# Nanobody substitutions against bacterial BamE

Target, the bacterial outer membrane protein assembly factor BamE: MRFTTLCLALSAFVLLACGPPSKHDILSKAETITTKSELEAELGSPSERSKLGPIETWTYQAKDGEVTFLITGDVVRLQATD

Starting nanobody (VHH): EVQLVESGGGVVQPGGSLRLSCAASGFTGSINDMYWYRQAAGIERELIASIYSDGDTYYVDSVKGRFTISRDNSENTMYLQMNSLRAEDTGLYYCAAVYTWRAYGGNGFRIYWGQGTLVTVSS

Here is the predicted structure of the unmutated complex.
Amino acid sequence: MRFTTLCLALSAFVLLACGPPSKHDILSKAETITTKSELEAELGSPSERSKLGPIETWTYQAKDGEVTFLITGDVVRLQATD
Amino acid sequence: EVQLVESGGGVVQPGGSLRLSCAASGFTGSINDMYWYRQAAGIERELIASIYSDGDTYYVDSVKGRFTISRDNSENTMYLQMNSLRAEDTGLYYCAAVYTWRAYGGNGFRIYWGQGTLVTVSS
């Protein structure tokens, strides 16, 4: 409830609207997400995108580190944290 | 050291068949998803087939019904059966594999690529 209210501005304007989410918060929101469009809708645009051939990684900044998602064929396959 | 080695490429007539293999060696962890990619001259490397850790598969439309991806987890080997080959299937075929591990506070992954095996479809 609390961070739902704080994160109404999930877009690129997160910097000034509310405090950055934790890695745990990001992973919890992503737990049931399976597509690239769902991931962007729920978490907004990533801080960093990269494309290594046809494989993409999306990196989100958290207050306690980073969360990176592996995306192939429009499907979110795996996540990693630092 | 993790290595992926493709084999089975060659020259074949249109309508012919080839079976590609991708043997993984030198790792002590888990192989998760595995992929076949191809690269034609002057084109970016494209995904053509995937086999996921749960056994589900994915194919791009251009190869559906003609190519079959499979894996033998006991041998750490992935295969691509390529049937009804066409001239546009010519290219360098790469395997890729995702190595995964679990760590305190999250998961990790690393992507490994093979060197490629050449497939030429010409009459």
């Amino acid at each position: 409830m609390r961070f739902t209210t704080l994160c109404l501005a999930l877009s690129a304007f997160v910097l000034l609207a509310c405090g950055p989410p934790s890695k745990h918060d990001i992973l919890s929101k992503a737990e049931t997400i399976t597509t690239k469009s769902e991931l962007e809708a729920e978490l907004g645009s990533p801080s960093e995108r990269s494309k290594l051939g046809p494989i993409e990684t999306w990196t989100y900044q958290a207050k306690d580190g980073e969360v990176t998602f592996l995306i192939t064929g429009d499907v979110v396959r795996l996540q990693a944290t630092d | 050291e993790v290595q992926l080695v493709e084999s089975g490429g060659g020259v074949v007539q249109p309508g012919g068949s080839l079976r590609l293999s991708c043997a993984a060696s030198g790792f002590t962890g888990s192989i998760n998803d595995m992929y076949w990619y191809r690269q034609a001259a002057g084109i970016e490397r494209e995904l053509i087939a995937s086999i996921y850790s749960d056994g589900d598969t994915y194919y791009v439309d251009s190869v559906k019904g003609r190519f079959t991806i499979s894996r033998d987890n006991s041998e750490n080997t992935m295969y691509l059966q390529m049937n009804s080959l066409r001239a546009e299937d010519t290219g360098l075929y790469y395997c890729a594999a995702v190595y995964t591990w679990r760590a305190y506070g999250g998961n990790g992954f690393r992507i490994y690529w093979g060197q490629g095996t050449l497939v030429t479809v010409s009459s």

The site lies mostly on target strands. It offers hydrophobic side chains (Leu52, Ile55, Leu70, Leu78, Ala80), threonines (Thr57, Thr68, Thr72, Thr81) and the positively charged Arg77, with Pro54 and Asp82 in loops.

All structures and outcomes here are computed predictions, and none has been measured. Numbering runs sequentially along each chain and follows no antibody scheme. Substitutions are always in the binder, and the baseline is the best design so far.

## 1. V98T/R110K/I111V

This CDR3 variant scores below the starting design. Neither has a reliable predicted pose, so contacts cannot explain the difference.

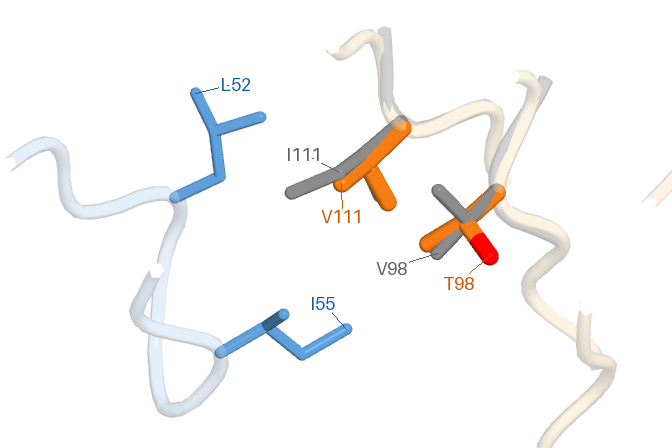
I111V and V98T near target Leu52 and Ile55, with old side chains gray, new ones orange and target residues blue. Each close-up shows one of several predicted models, with close polar atoms joined by dashes; the text goes by what most predictions agree on, which may be fewer bonds.

## 2. G29S/N32D/R102S

These CDR1 and CDR3 substitutions are predicted to be harmless but bring no gain. The binder's placement remains uncertain, and the starting design stays as the baseline.

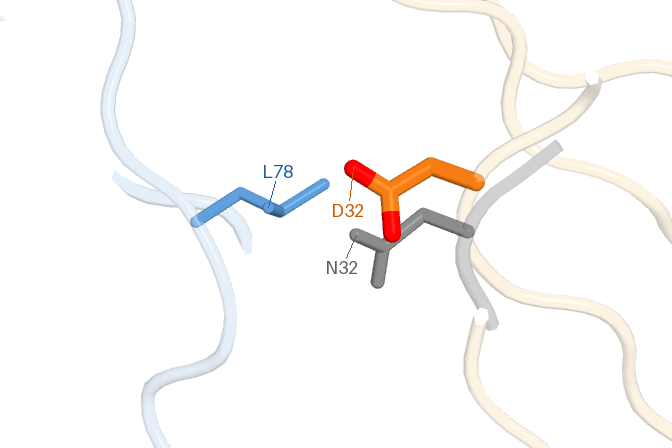
N32D beside target Leu78.

## 3. N32Y/N107Y/F109M

The variant scores above the start and becomes the baseline. A defined pose now appears. In CDR1, Tyr32 rests against target Arg77 and Leu78 and hydrogen-bonds to the Arg77 backbone. In CDR3, Met109 lies across target Leu70, Leu78 and Ala80, while Tyr107 forms a backbone-to-backbone hydrogen bond with target Thr81.

A broad aromatic ring and a flexible methionine plausibly suit this hydrophobic patch, though no single substitution can be credited.

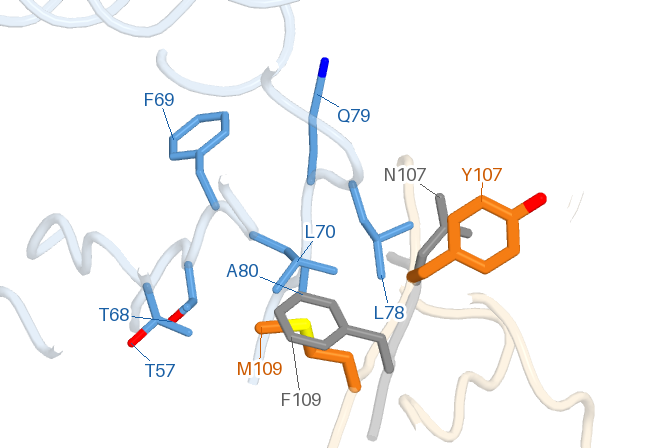
F109M and N107Y with target residues including Leu70, Leu78, Gln79 and Ala80.

## 4. G105A/M109D/I111R

This combination scores far below the baseline. Met109 covers target Leu70, Leu78 and Ala80 in the baseline, where Ile111 grazes target Thr57 and Leu70 and Gly105 grazes target Leu27. The variant has no dependable pose, perhaps because charged side chains are costly to bury against these leucines.

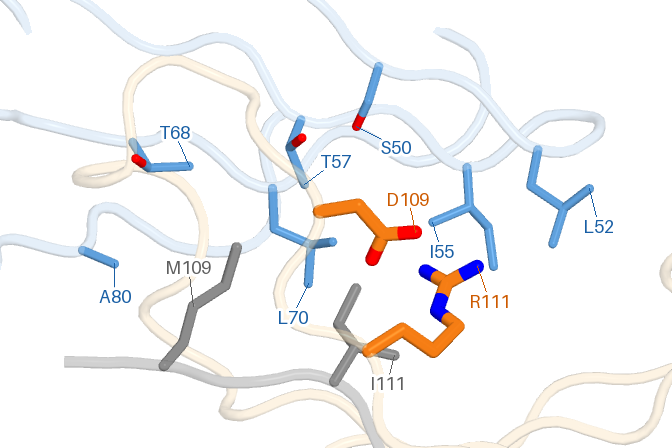
M109D and I111R with target residues including Ile55, Thr57, Leu70 and Ala80.

## 5. V98T

On its own, V98T is predicted to be harmful. Binder Val98 sits against target Leu70, and with threonine the pose becomes uncertain. Threonine keeps roughly the same shape but exchanges a methyl for a hydroxyl, which suggests that this contact favors a nonpolar surface.

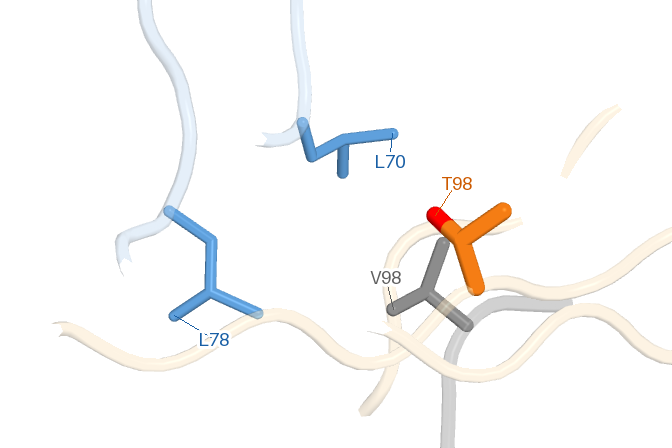
V98T near target Leu70 and Leu78.

## 6. S53D

S53D scores about level with the baseline and is not kept. Ser53 in CDR2 only brushes target Arg77, whereas Asp53 forms a salt bridge with it. Meanwhile, binder Tyr52 loses its packing against target Thr72. The gain and loss may cancel, so a new salt bridge need not improve a design.

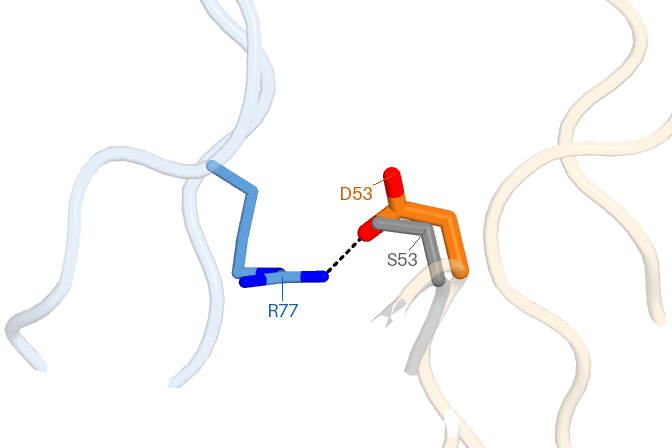
S53D beside target Arg77.

## 7. Y32D/Y107N/M109F

Together these score below the baseline. Positions 107 and 109 revert to their starting residues, and aspartate replaces the ring that lies on target Arg77 and Leu78. The pose is again unresolved, consistent with the trial 3 substitutions supporting it as a group.

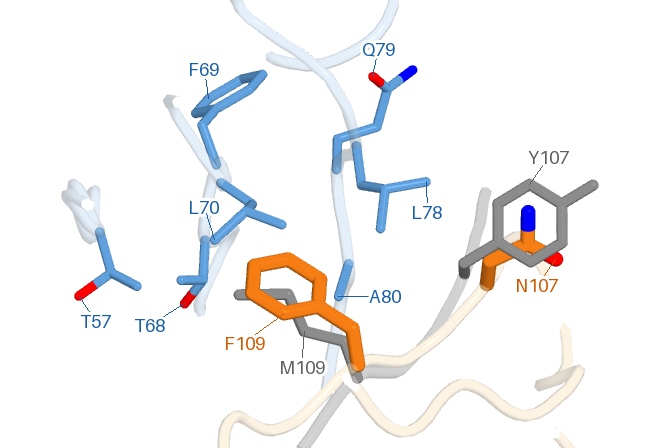
M109F and Y107N with target residues including Leu70, Leu78, Gln79 and Ala80.

## 8. Y32D/S53P

The pair is predicted to be harmful, and no clear pose remains. Aspartate could in principle attract target Arg77, but it lacks the surface that Tyr32 lays against that residue and Leu78. Ser53 has little contact to lose, although proline could distort CDR2.

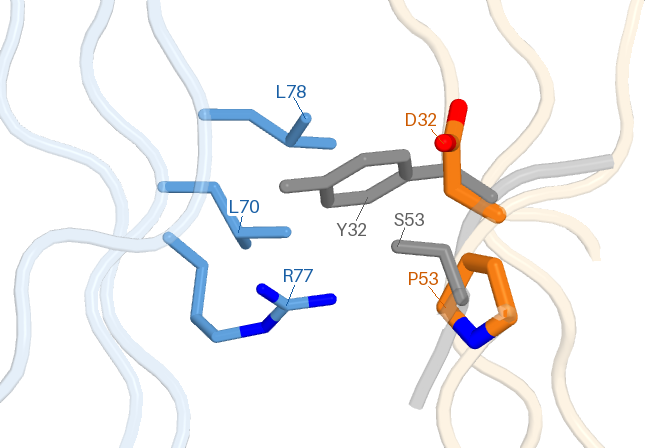
Y32D and S53P near target Leu70, Arg77 and Leu78.

## 9. D33Q/Y52H/Y104L

This variant scores far below the baseline and cannot be placed reliably. Neutral glutamine cannot keep the salt bridge from binder Asp33 to target Arg77, and histidine offers a smaller, more polar ring where Tyr52 meets target Thr72 and Arg77. Tyr104 only skims target Lys23 and Thr81, so the changes around Arg77 seem the likelier cause.

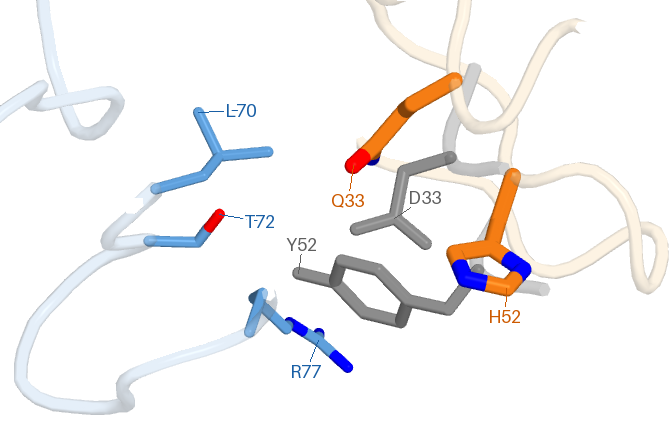
Y52H and D33Q near target Leu70, Thr72 and Arg77.

## 10. A103V

A103V is predicted to be helpful and joins the baseline. Ala103 in CDR3 lightly touches target Thr81, and the larger valine also reaches Asp82, just as lightly. Elsewhere, binder Tyr32 gains packing against target Leu70, while binder Tyr37 loses its packing against target Ile55. The benefit may come from a small shift of the interface, since valine's own contacts explain little.

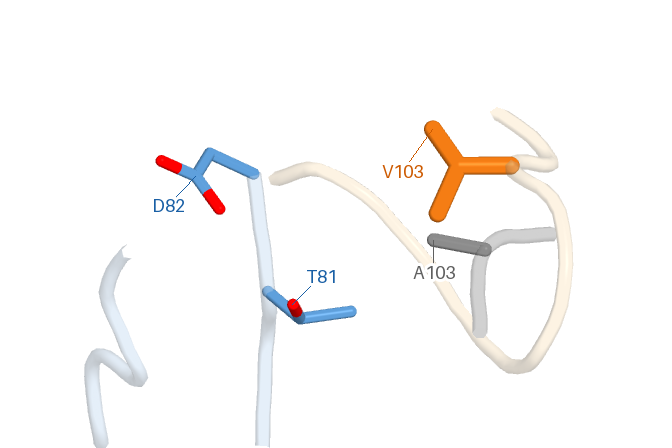
A103V beside target Thr81 and Asp82.

## 11. Y35P/Y52E

The result scores far below the new baseline, with no settled pose. Two aromatic contacts are removed: Tyr35 against target Ile55, and Tyr52 against target Thr72 and Arg77. Proline may also disturb the binder's backbone, and any attraction between glutamate and target Arg77 appears insufficient to compensate.

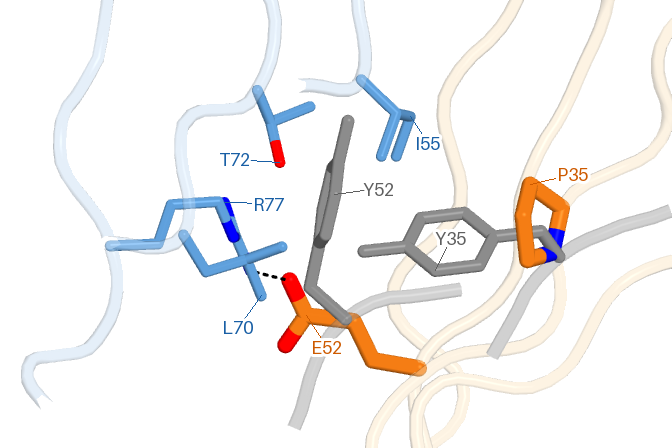
Y52E and Y35P near target Ile55, Leu70, Thr72 and Arg77.

## 12. T28S/D33Y/Y107N

These substitutions are predicted to be very harmful, leaving the pose uncertain. Thr28 has no consistent target contact, whereas replacing Asp33 removes the charge paired with target Arg77. Tyr107 bonds to target Thr81 through backbone atoms that asparagine also has, so the lost salt bridge is the more direct explanation, though it is not isolated.

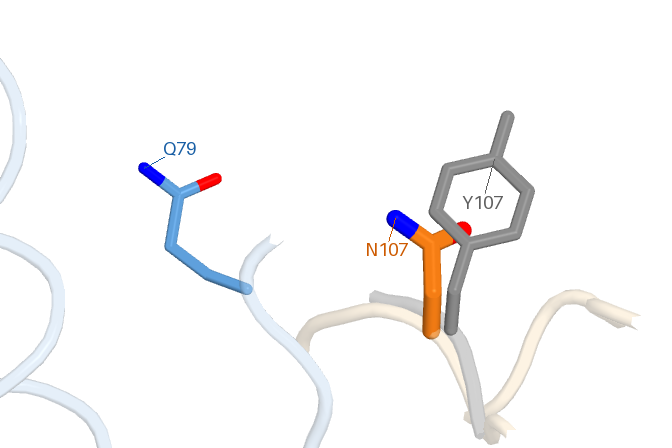
Y107N beside target Gln79.

## 13. Y32T/Y35F/Y107L

Replacing these tyrosines gives a design that scores far below the baseline and lacks a reliable pose. Threonine is probably too short to span target Leu70, Arg77 and Leu78 as Tyr32 does. Phe35 keeps a ring for target Ile55 and Leu107 keeps the backbone groups for target Thr81, but either could still contribute to the drop.

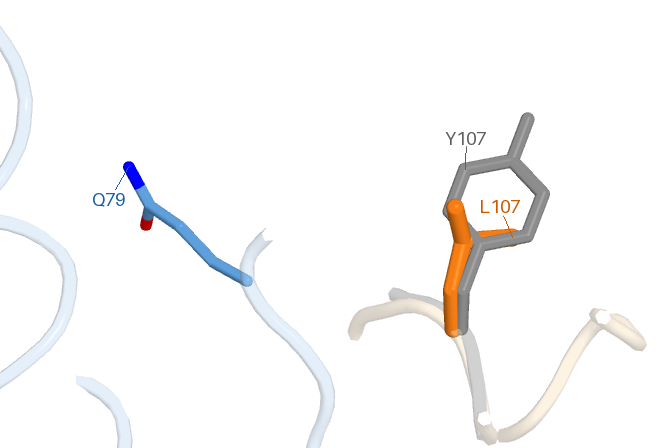
Y107L beside target Gln79.

## 14. Y32D/D33E/Y107N

The set scores far below the baseline, and its placement is unresolved. Glutamate preserves the charge of Asp33 with a longer reach, while Asp32 gives up the ring that covers target Leu70, Arg77 and Leu78. More negative charge near Arg77 seems unable to make up for altered shape, although Y107N complicates that reading.

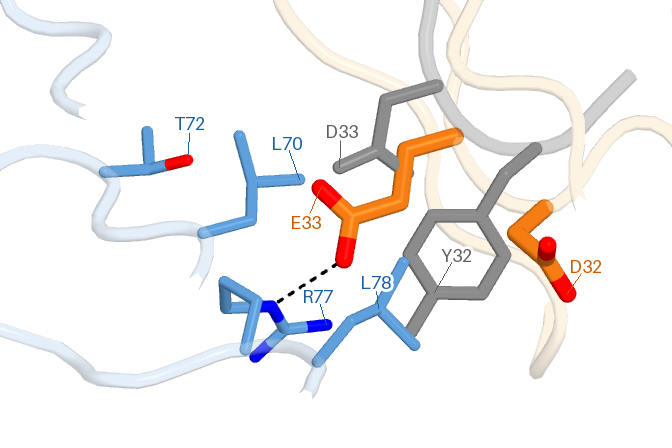
Y32D and D33E near target Leu70, Thr72, Arg77 and Leu78.

## 15. S53T/M109H

This pair is predicted to be strongly harmful, with no trustworthy pose. In the baseline, Met109 nestles among target Thr57, Leu70, Leu78 and Ala80, while Ser53 hardly reaches target Arg77. A rigid, polar histidine probably fits that patch less well than a pliable, nonpolar methionine.

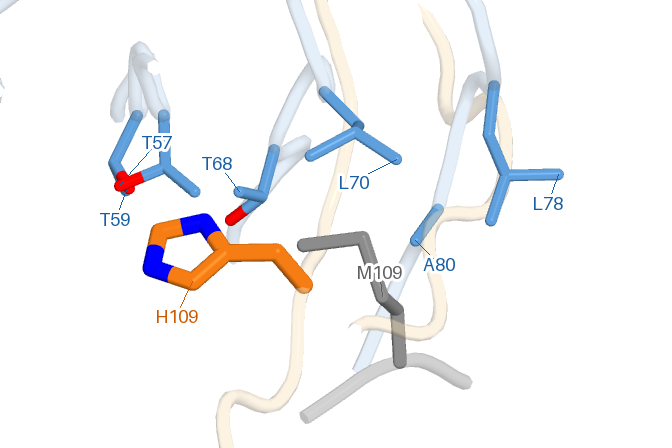
M109H with target residues including Thr57, Leu70, Leu78 and Ala80.

## 16. D33G/Y35F

The variant scores far below the baseline and loses its defined pose. Glycine removes the salt bridge to target Arg77 and may loosen CDR1. Phenylalanine removes only the hydroxyl from the ring on target Ile55, but Y35F also appears in trial 13 and cannot be assumed harmless.

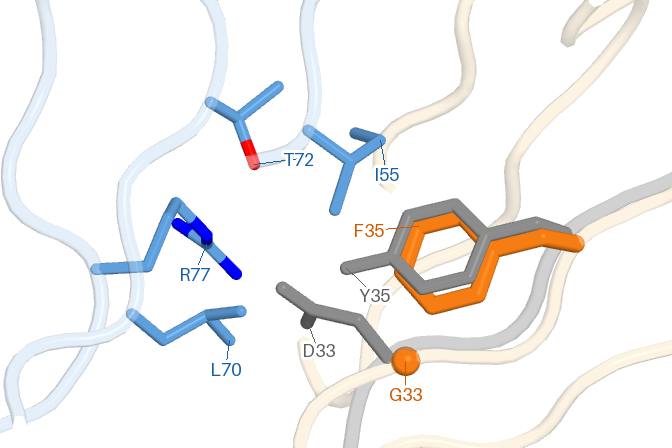
Y35F and D33G near target Ile55, Leu70, Thr72 and Arg77.

## 17. D56S/Y99I

The pair scores above the baseline, and both substitutions are carried forward. Neither position 56 in CDR2 nor position 99 in CDR3 touches the target consistently, before or after. Contacts do not explain the gain, though an effect on loop conformation is possible.

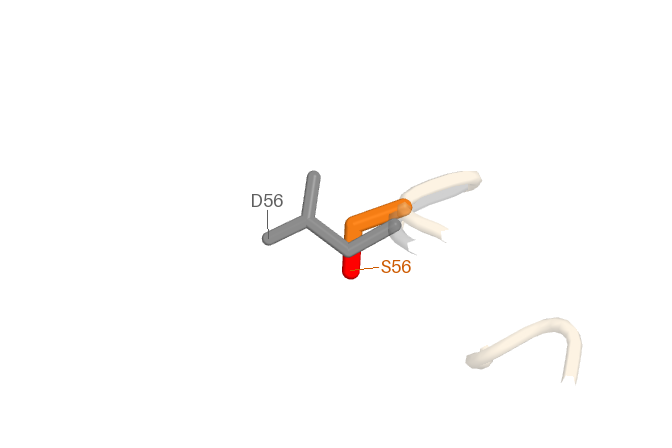
D56S, with no target residue close enough to be drawn.

## 18. D33Y/Y52R

Against the updated baseline, this pair is predicted to be very harmful, and the pose becomes uncertain. Target Arg77 loses its acidic partner, binder Asp33, and a positive side chain replaces the Tyr52 ring that lies against target Thr72 and Arg77. Lost pairing and charge repulsion are both plausible causes.

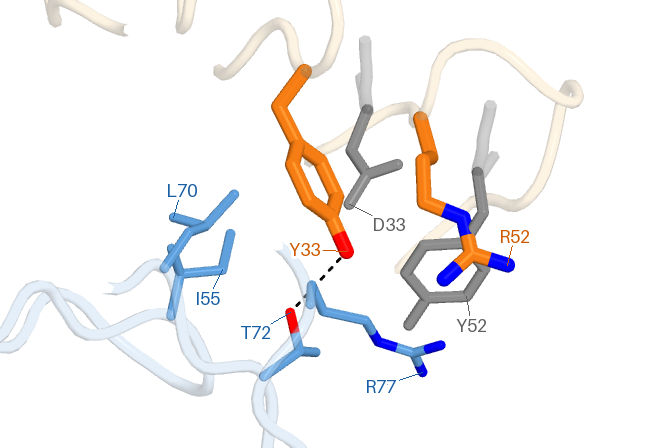
D33Y and Y52R near target Ile55, Leu70, Thr72 and Arg77.

## Final design

The best design comes from trial 17 and carries N32Y/D56S/Y99I/A103V/N107Y/F109M. It scores far above the start, with a moderately confident predicted interface.

Final sequence: EVQLVESGGGVVQPGGSLRLSCAASGFTGSIYDMYWYRQAAGIERELIASIYSDGSTYYVDSVKGRFTISRDNSENTMYLQMNSLRAEDTGLYYCAAVITWRVYGGYGMRIYWGQGTLVTVSS

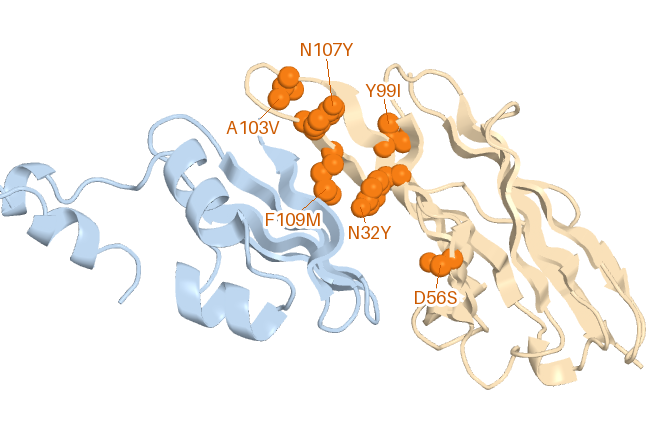
The final complex, with the target pale blue, the binder pale orange and side chains that differ from the start as orange spheres.

## What BamE wants from a binder

The predictions favor nonpolar cover for target Leu70, Leu78 and Ala80. A flexible Met109 on the binder spans them and reaches target Thr68, while binder Val98 meets Leu70. Around target Arg77, they favor an acidic Asp33 together with aromatic Tyr32 and Tyr52 on the binder.

Binder Tyr107 adds a backbone hydrogen bond to target Thr81, though its side-chain requirement is unclear. Binder Tyr35 covers target Ile55. From the framework, Leu47 meets target Pro54, and Tyr37, Arg45 and Trp113 gather on target Leu52, with Tyr37 also bonding to its backbone. Val103 and the Ser56/Ile99 pair are favored in the binder despite little or no direct contact.

The predictions disfavor polar or charged replacements at binder positions 98 and 109, loss of the tyrosines at 32, 35 and 52, and replacement of Asp33. Of these cautions, only V98T is tested alone, and the rest are inferred from combined substitutions.